Target, a YCII-related domain-containing protein from Oceanospirillales: MRLACIFTDKIEMNEHRKMYGSDHLNYLKENNKEILIGGGFRDEVDGQFVGGMWILEVASFERATELIENDPYFVPELRSYKLKLWGKACDEPVVL

Starting antibody Fv, heavy and light variable domains: VH: EVQLQQSGTVLARPGTSVKMSCKASGYTFTIFQIHWVKQRPGQGLEWIGSINPSNGDTNYKQKFKGKAKLTAVTSASTAYMEVNSLTNEDSAVYYCTRRGRGSPFGYWGQGTLVTVSA VL: DIQMTQTTSSLSASLGDRVTIGCRASQDISIFLNWYQQKPDGAVRLLIYYAKTLVSGVPSRFSGSGSGTHFSLTISNLEQEDIGTYFCHQNYSGSTTFGSGTKLEIK

The two are predicted to dock like this:
Amino acid sequence: MRLACIFTDKIEMNEHRKMYGSDHLNYLKENNKEILIGGGFRDEVDGQFVGGMWILEVASFERATELIENDPYFVPELRSYKLKLWGKACDEPVVL
Amino acid sequence: EVQLQQSGTVLARPGTSVKMSCKASGYTFTIFQIHWVKQRPGQGLEWIGSINPSNGDTNYKQKFKGKAKLTAVTSASTAYMEVNSLTNEDSAVYYCTRRGRGSPFGYWGQGTLVTVSA
Amino acid sequence: DIQMTQTTSSLSASLGDRVTIGCRASQDISIFLNWYQQKPDGAVRLLIYYAKTLVSGVPSRFSGSGSGTHFSLTISNLEQEDIGTYFCHQNYSGSTTFGSGTKLEIK
């Protein structure tokens, strides 16, 4: 099943990102068959991150939760998330 | 379960080097950095440095640059620290540690005791 | 460097007591203060991170508080297994330092 995960972060999360950036990138690389794409949200072009989004291909919601909560970026008091089933509107492949 | 198993006690003479190991199990070794911490007898904990096993990149506290050398062998899931030009000031327990999921140092090795004496 | 100060180097308390261990940072470190326990045999474990977040599997009698420069660890209803040395630790702004530790003994 394909899921979208929307992250919302508290301001303290930006310091956590600095500490865990390398670990987080390694985590995404090791799980890239299930975490298809991830990225950060900013309100301004050169602004600080305020959250993020993943698109996942996983067997279940439970597996998605496991992947999210095992991420070195995940701190329950600093990061919350919502999961929704998701699908492309068009069939054409996209490279970002 | 995540485990960090360290090599045994070392008795060494001044001016020599020691190389100690930290074998990781229970997780994908390349995801997390390995950190090293020094504790002299009866004293507190001091961060030495870290290594990223995926690419070999290291960071050192300034006082340990040139004194400690961190390496990793990904096929063996093992990190190493070499401490050179040993003096009495290097007599300590040395810990390897890994960050937890979203937490700081959540997993610790049992420590390696190094004793430097003439 | 950010200096971490634990002014109490040792304290002695009775089983069932409530104790509080203090830690002060030389500058504002927001919530990025962590607490470790070192058992007499040298084993180290993380108890609390980011000032107040309890690590899974750590007993709920441990709690943390504070932000900025002043932090505390509270142990309620002391048990024999709580003997050891308690270290604060900061990981703010690309640096990492430990306090000197507070040794806890049970009378």

The site was largely helical, taking in target residues from E12 to E30 along with E69 and N70, and it extended onto a loop from P72 to L78. In the starting design, the heavy-chain loops CDR-H1 and CDR-H2 met D23, N26, Y27 and E30, while CDR-H3 reached M19, Y20, D23 and N70. The light chain covered E12, E15, H16, M19, V75 and L78.

Numbering runs sequentially along each chain, without an antibody numbering scheme, and residues given without a chain name belong to the target. All structures were computed, and every effect came from comparing predicted interfaces, with nothing measured.

The first step combined heavy-chain S54V with light-chain I31P/F32N and ranked far worse than the starting design. Heavy-chain S54 had formed a hydrogen bond with N26, which a valine side chain cannot do. In CDR-L1, light-chain I31 had rested against E12, and light-chain F32 against E12, E15 and M19. Proline constrains the backbone and asparagine offers little nonpolar surface, so any of the three changes could have been costly. The variant could not be placed reliably on the target, leaving its new contacts unknown.

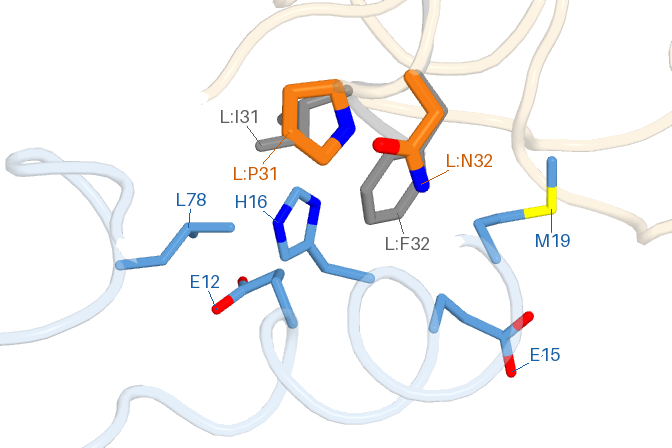
Light-chain I31P/F32N near target E12, E15 and M19, with old side chains in gray, new ones in orange and target residues in blue. Each close-up shows one of several predicted models, with close polar atoms joined by dashes; only those that persist from model to model count as bonds in the text.

Heavy-chain Q33K with light-chain F32Y/Y49I was also a far poorer predicted binder. Heavy-chain Q33 had bonded to D23 through its backbone, and light-chain Y49, a framework residue, had only grazed V75 and P76. The substitutions added a positive charge, put a hydroxyl on the ring beside E12, E15 and M19, and removed an aromatic group near the target loop. No dependable complex emerged to show which of these mattered.

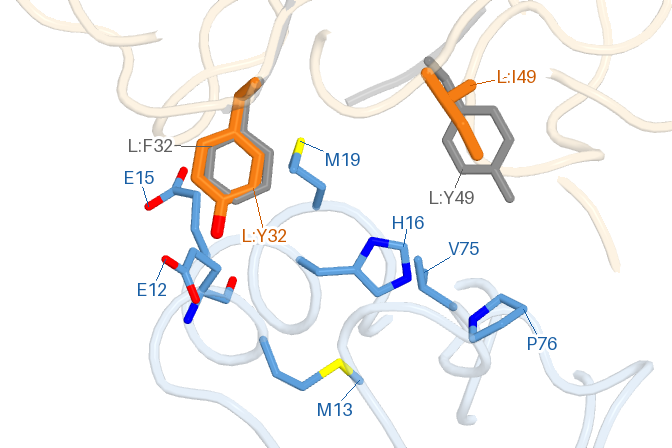
Light-chain F32Y/Y49I, laid onto the earlier design's pose, with target E12, E15, M19, V75 and P76.

Light-chain S30G/N91S/Y92R was predicted to weaken binding. Light-chain S30 had been marginal to E12, but in CDR-L3, light-chain N91 had lain against M19 and light-chain Y92 against E15. An arginine might seem a natural partner for that glutamate, yet it came at the price of an aromatic face and alongside two smaller side chains. The pose was too uncertain to establish any new pairing.

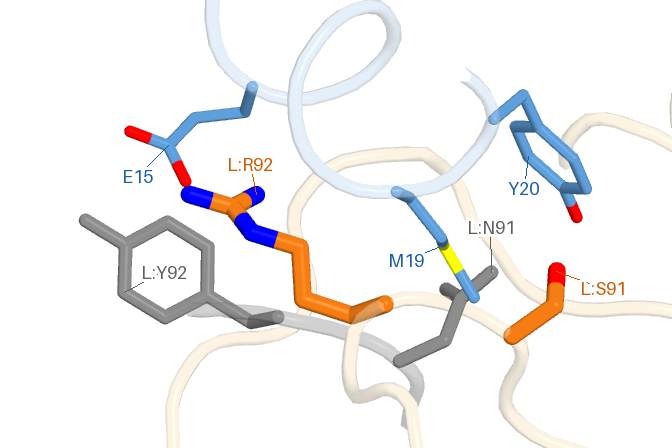
Light-chain N91S/Y92R beside target E15, M19 and Y20.

On its own, light-chain Y50R ranked far worse. This CDR-L2 tyrosine had made a hydrogen bond to H16 while lying against H16, M19, V75 and L78, bridging the helix and the loop. The arginine variant had no trustworthy pose, but the likely explanation is that a flexible, charged chain could not replace a flat ring in this mostly nonpolar patch. The starting design remained the running best.

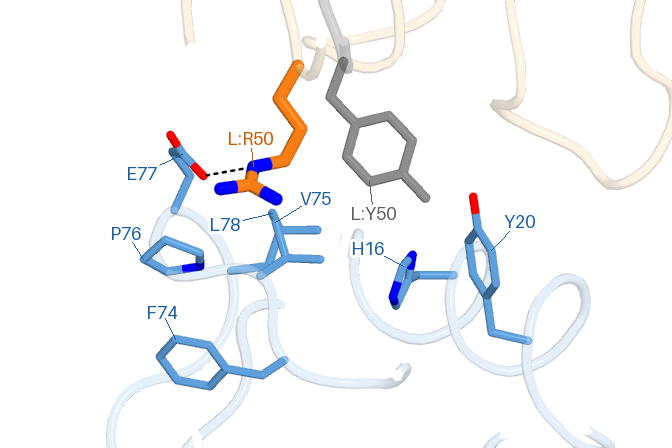
Light-chain Y50R among target H16, Y20, V75 and L78.

Heavy-chain P104G gave a better predicted binder and became the running best. Both proline and glycine made only glancing contact with Y20, and the differences appeared elsewhere in CDR-H3. The backbones of heavy-chain G100 and G102 gained hydrogen bonds to Y20, replacing one from heavy-chain S103, which now lay against M19. Some packing at N70 and H16 was lost. Removing the proline's constraint probably let the loop settle more closely around Y20.

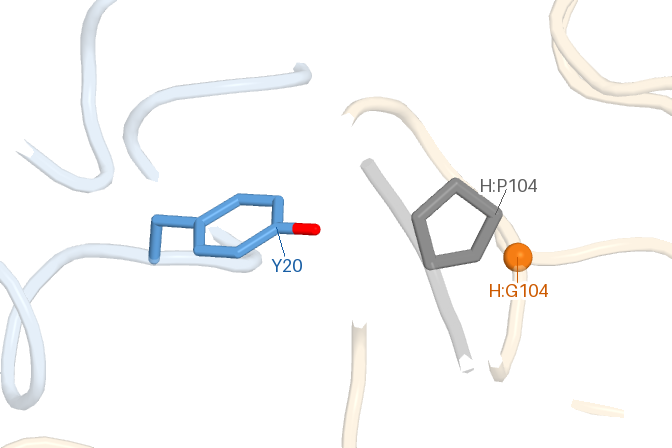
Heavy-chain P104G next to target Y20.

With heavy-chain Q33S, the ranking was essentially unchanged. In the running best, the glutamine had hydrogen bonds to S22 and, through its backbone, to D23. Serine kept the backbone bond and exchanged the S22 bond for another to D23, while heavy-chain R99 lost its bond to the M19 backbone. One polar arrangement apparently served about as well as the other, and the glutamine was retained.

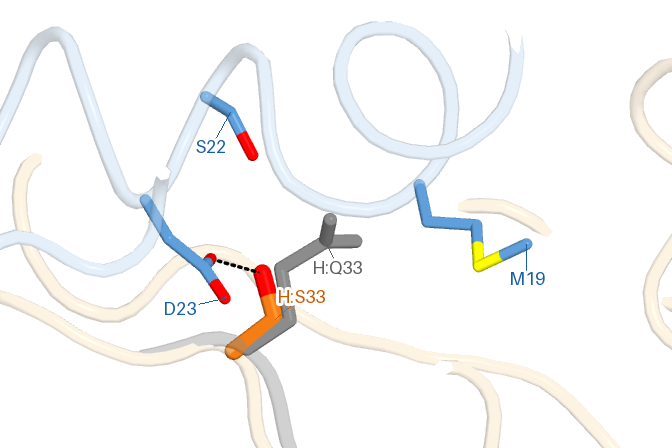
Heavy-chain Q33S with target M19, S22 and D23.

Heavy-chain N52S/R101L with light-chain Y49L was predicted to weaken binding greatly. Heavy-chain N52 had bonded to N26 and heavy-chain R101 to the backbone of F74, while light-chain Y49 had just reached E77. Serine may have been too short for the first bond, and a leucine side chain could not make the second. These remain possibilities, since the three changes came together and the variant's position on the target was unresolved.

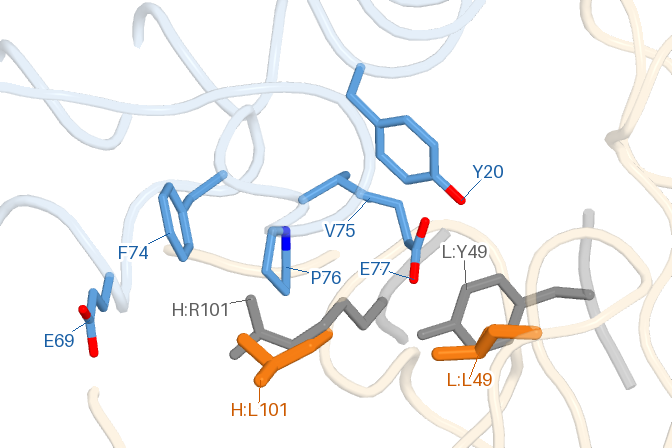
Heavy-chain R101L and light-chain Y49L near target Y20, F74, V75 and E77.

Light-chain N91E/G94M ranked better, and both substitutions were carried forward. Light-chain N91 had rested against M19, whereas the glutamate formed a hydrogen bond with Y20. Light-chain G94 had scarcely met E15, whereas the methionine supplied a nonpolar side chain against M19. Heavy-chain R99 shifted from M19 to P72, and heavy-chain Q33 gained a bond to D23. The pair plausibly worked by giving the target's tyrosine a hydrogen-bond acceptor and its methionine a hydrophobic neighbor, though neither substitution was tested alone.

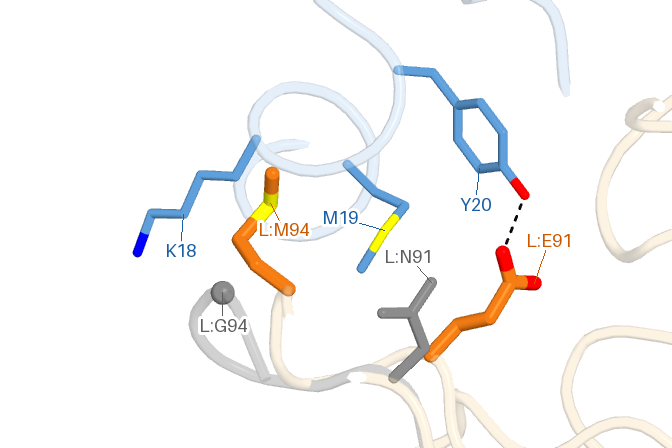
Light-chain N91E/G94M with target K18, M19 and Y20.

Heavy-chain S103L produced a far poorer predicted binder. The serine had been hydrogen-bonded to Y20, and the leucine merely brushed H16 and Y20. Heavy-chain R99 moved back from P72 to M19, and light-chain Y50 lost its packing against H16. The larger side chain seems to have disturbed its surroundings without finding a useful surface of its own.

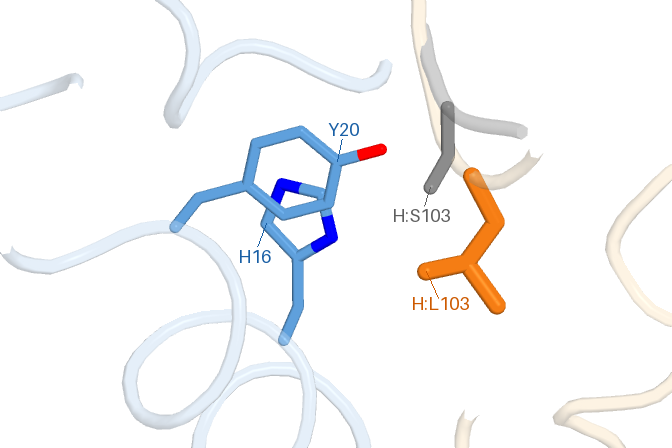
Heavy-chain S103L beside target H16 and Y20.

Light-chain Y49N/M94I likewise ranked far worse. Light-chain Y49 had skimmed V75, P76 and E77, and light-chain M94 had lain against M19. Isoleucine is hydrophobic too, but it is shorter and branches near the backbone, so it may have fitted poorly. The loss of the framework ring could equally have been responsible, and there was no reliable pose to decide between them.

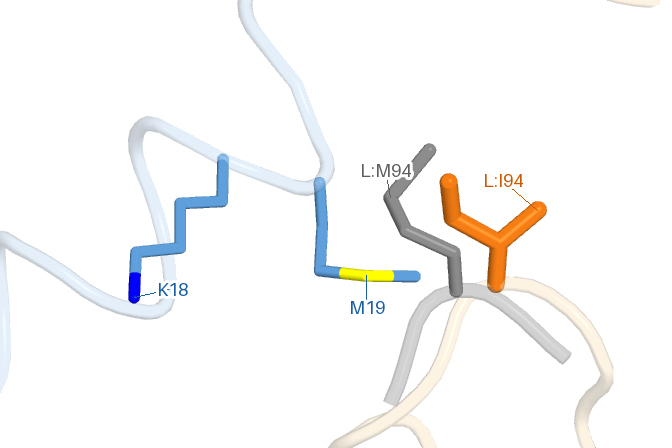
Light-chain M94I near target K18 and M19.

Heavy-chain S103P was predicted to strengthen binding and became the running best. The serine's hydrogen bond to Y20 gave way to proline contacts with both Y20 and V75, while light-chain Y50 lost contact with V75 and heavy-chain Q33 lost a bond to D23. Since proline also lacked the hydroxyl, the missing hydrogen bond could hardly explain the leucine result by itself. Shape is the likelier distinction, with a compact ring fitting where a longer, branched chain did not.

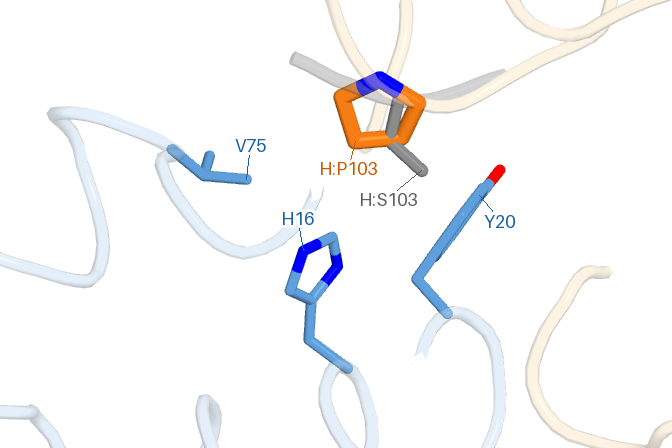
Heavy-chain S103P with target H16, Y20 and V75.

Heavy-chain S54Y/G104P with light-chain M94G ranked worse. Heavy-chain Y54 lay against N26 and K29 in place of the serine's hydrogen bond to N26. The other two changes restored starting residues, removing the backbone bond from heavy-chain G104 to Y20 and a light-chain methionine that by then only grazed K18 and M19. Heavy-chain G102 and P103 gained backbone bonds to Y20, but light-chain E91 lost its bond there and heavy-chain P103 left V75. With two reversions alongside it, the tyrosine's own effect could not be judged.

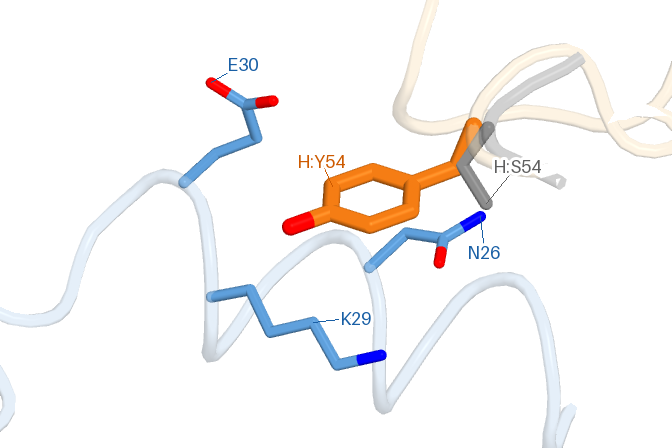
Heavy-chain S54Y near target N26, K29 and E30.

Heavy-chain S54R/R99L/P103S was a better predicted binder, and all three changes entered the running best. Heavy-chain R54 gave up the serine's bond to N26 but lay along N26 and K29 and formed a salt bridge with E30, despite the nearby positive charge of K29. Heavy-chain L99 kept the arginine's contacts with Y20 and P72 without its bond to the P72 backbone. Heavy-chain S103 only brushed H16 and Y20, where proline had rested against Y20 and V75. Light-chain Y49 now met V75, and heavy-chain Q33 engaged D23 more fully. The gain belonged to the combination and did not show that serine was preferable to proline.

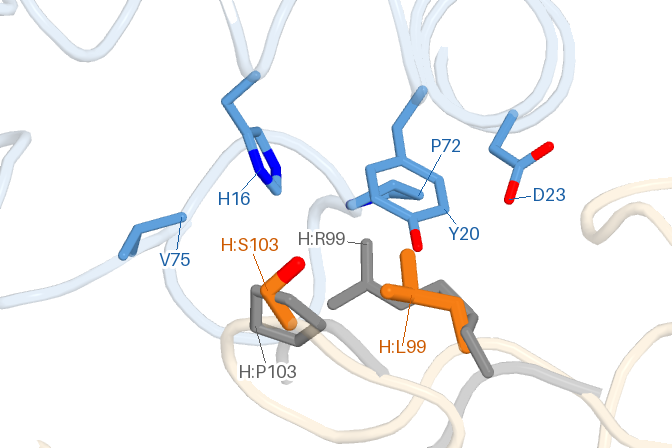
Heavy-chain R99L/P103S with target H16, Y20, D23, P72 and V75.

Pairing heavy-chain T30Y with light-chain Y49R was predicted to weaken binding sharply. Heavy-chain Y30 preserved the threonine's bonds to N26 and E30 and added packing against E30. Light-chain R49 made a salt bridge with E77, replacing the tyrosine's hydrogen bond to E77 and its contact with V75. However, heavy-chain R54 lost its salt bridge to E30, and heavy-chain L99 lost P72. Attractive local contacts may thus have displaced more useful ones, although these exchanges do not fully explain so large a drop.

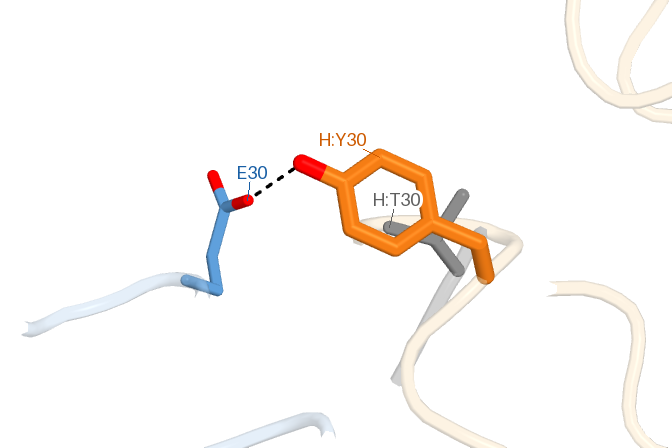
Heavy-chain T30Y beside target E30.

The single reversion heavy-chain L99R ranked worse. Leucine had lain against both Y20 and P72, whereas arginine reached only Y20. New hydrogen bonds to S22 and Y20 appeared elsewhere, but packing was lost at D23, E12 and V75. This isolated a benefit of leucine in this background, probably because a compact hydrophobic group suited the space between the two target rings.

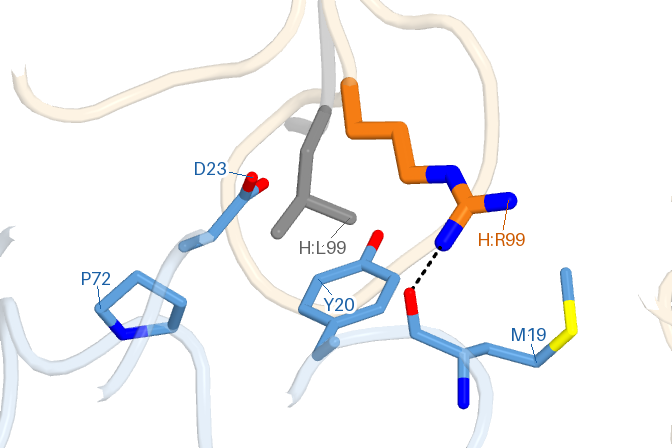
Heavy-chain L99R with target M19, Y20, D23 and P72.

Heavy-chain F105R was a poorer predicted binder. The phenylalanine had only skirted Y20, and the arginine made no persistent target contact. Although heavy-chain R101 gained a backbone bond to Y20, heavy-chain L99 lost its contact there and heavy-chain Q33 lost packing and a hydrogen bond at D23. The ring may have supported the base of CDR-H3, holding other residues in position.

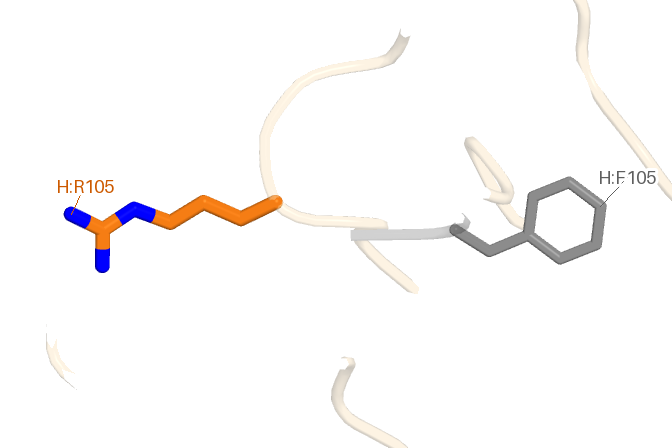
Heavy-chain F105R, with the old binder laid onto the new pose and no target residue close enough to be drawn.

The best design overall carried heavy-chain S54R/R99L/P104G and light-chain N91E/G94M, with heavy-chain position 103 back at its original serine. It ranked far better than the start, and its interface was predicted with confidence.

Its sequence was: VH: EVQLQQSGTVLARPGTSVKMSCKASGYTFTIFQIHWVKQRPGQGLEWIGSINPRNGDTNYKQKFKGKAKLTAVTSASTAYMEVNSLTNEDSAVYYCTRLGRGSGFGYWGQGTLVTVSA VL: DIQMTQTTSSLSASLGDRVTIGCRASQDISIFLNWYQQKPDGAVRLLIYYAKTLVSGVPSRFSGSGSGTHFSLTISNLEQEDIGTYFCHQEYSMSTTFGSGTKLEIK

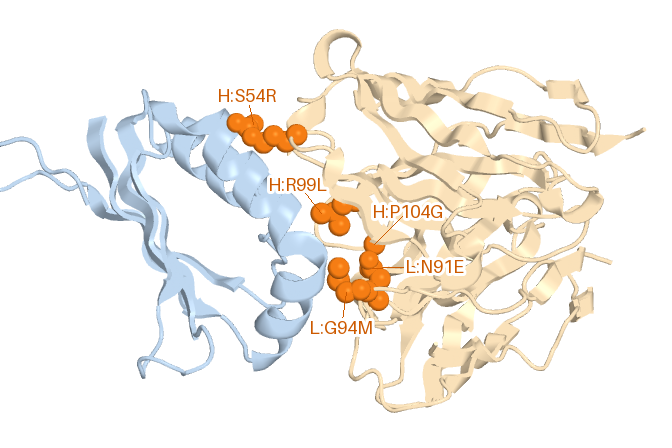
The whole final complex, with the target in pale blue, the binder in pale orange and side chains that differ from the start as orange spheres.

For this target, the predictions favored close nonpolar contact around M19, Y20 and the adjacent loop, supported by well-placed polar groups. The clearest preferences were tyrosine over arginine at light-chain 50 against H16, V75 and L78, leucine over arginine at heavy-chain 99 between Y20 and P72, and glycine over proline at heavy-chain 104. Heavy-chain 103 suited a compact residue, proline or serine. As a pair, an acceptor for Y20 at light-chain 91 and a methionine against M19 at light-chain 94 were also favored.

Along the rest of the site, the best model used heavy-chain T30, I31 and N52 to hold N26, and heavy-chain R101 to bond with N70. Heavy-chain 33 met D23 about equally well with glutamine or serine. An arginine at heavy-chain 54 reached E30, though it was never tested alone. Aromatic residues at light-chain 32, 49 and 92 covered E12, E15, V75 and E77, and every variant that altered one ranked worse, always in company with other changes.

The predictions argued against leucine at heavy-chain 103 and against trading aromatic rings for arginine, whether at the interface, as at light-chain 50, or just behind it, as at heavy-chain 105. Although the site was rich in acidic residues, added positive charge was no dependable route to stronger predicted binding.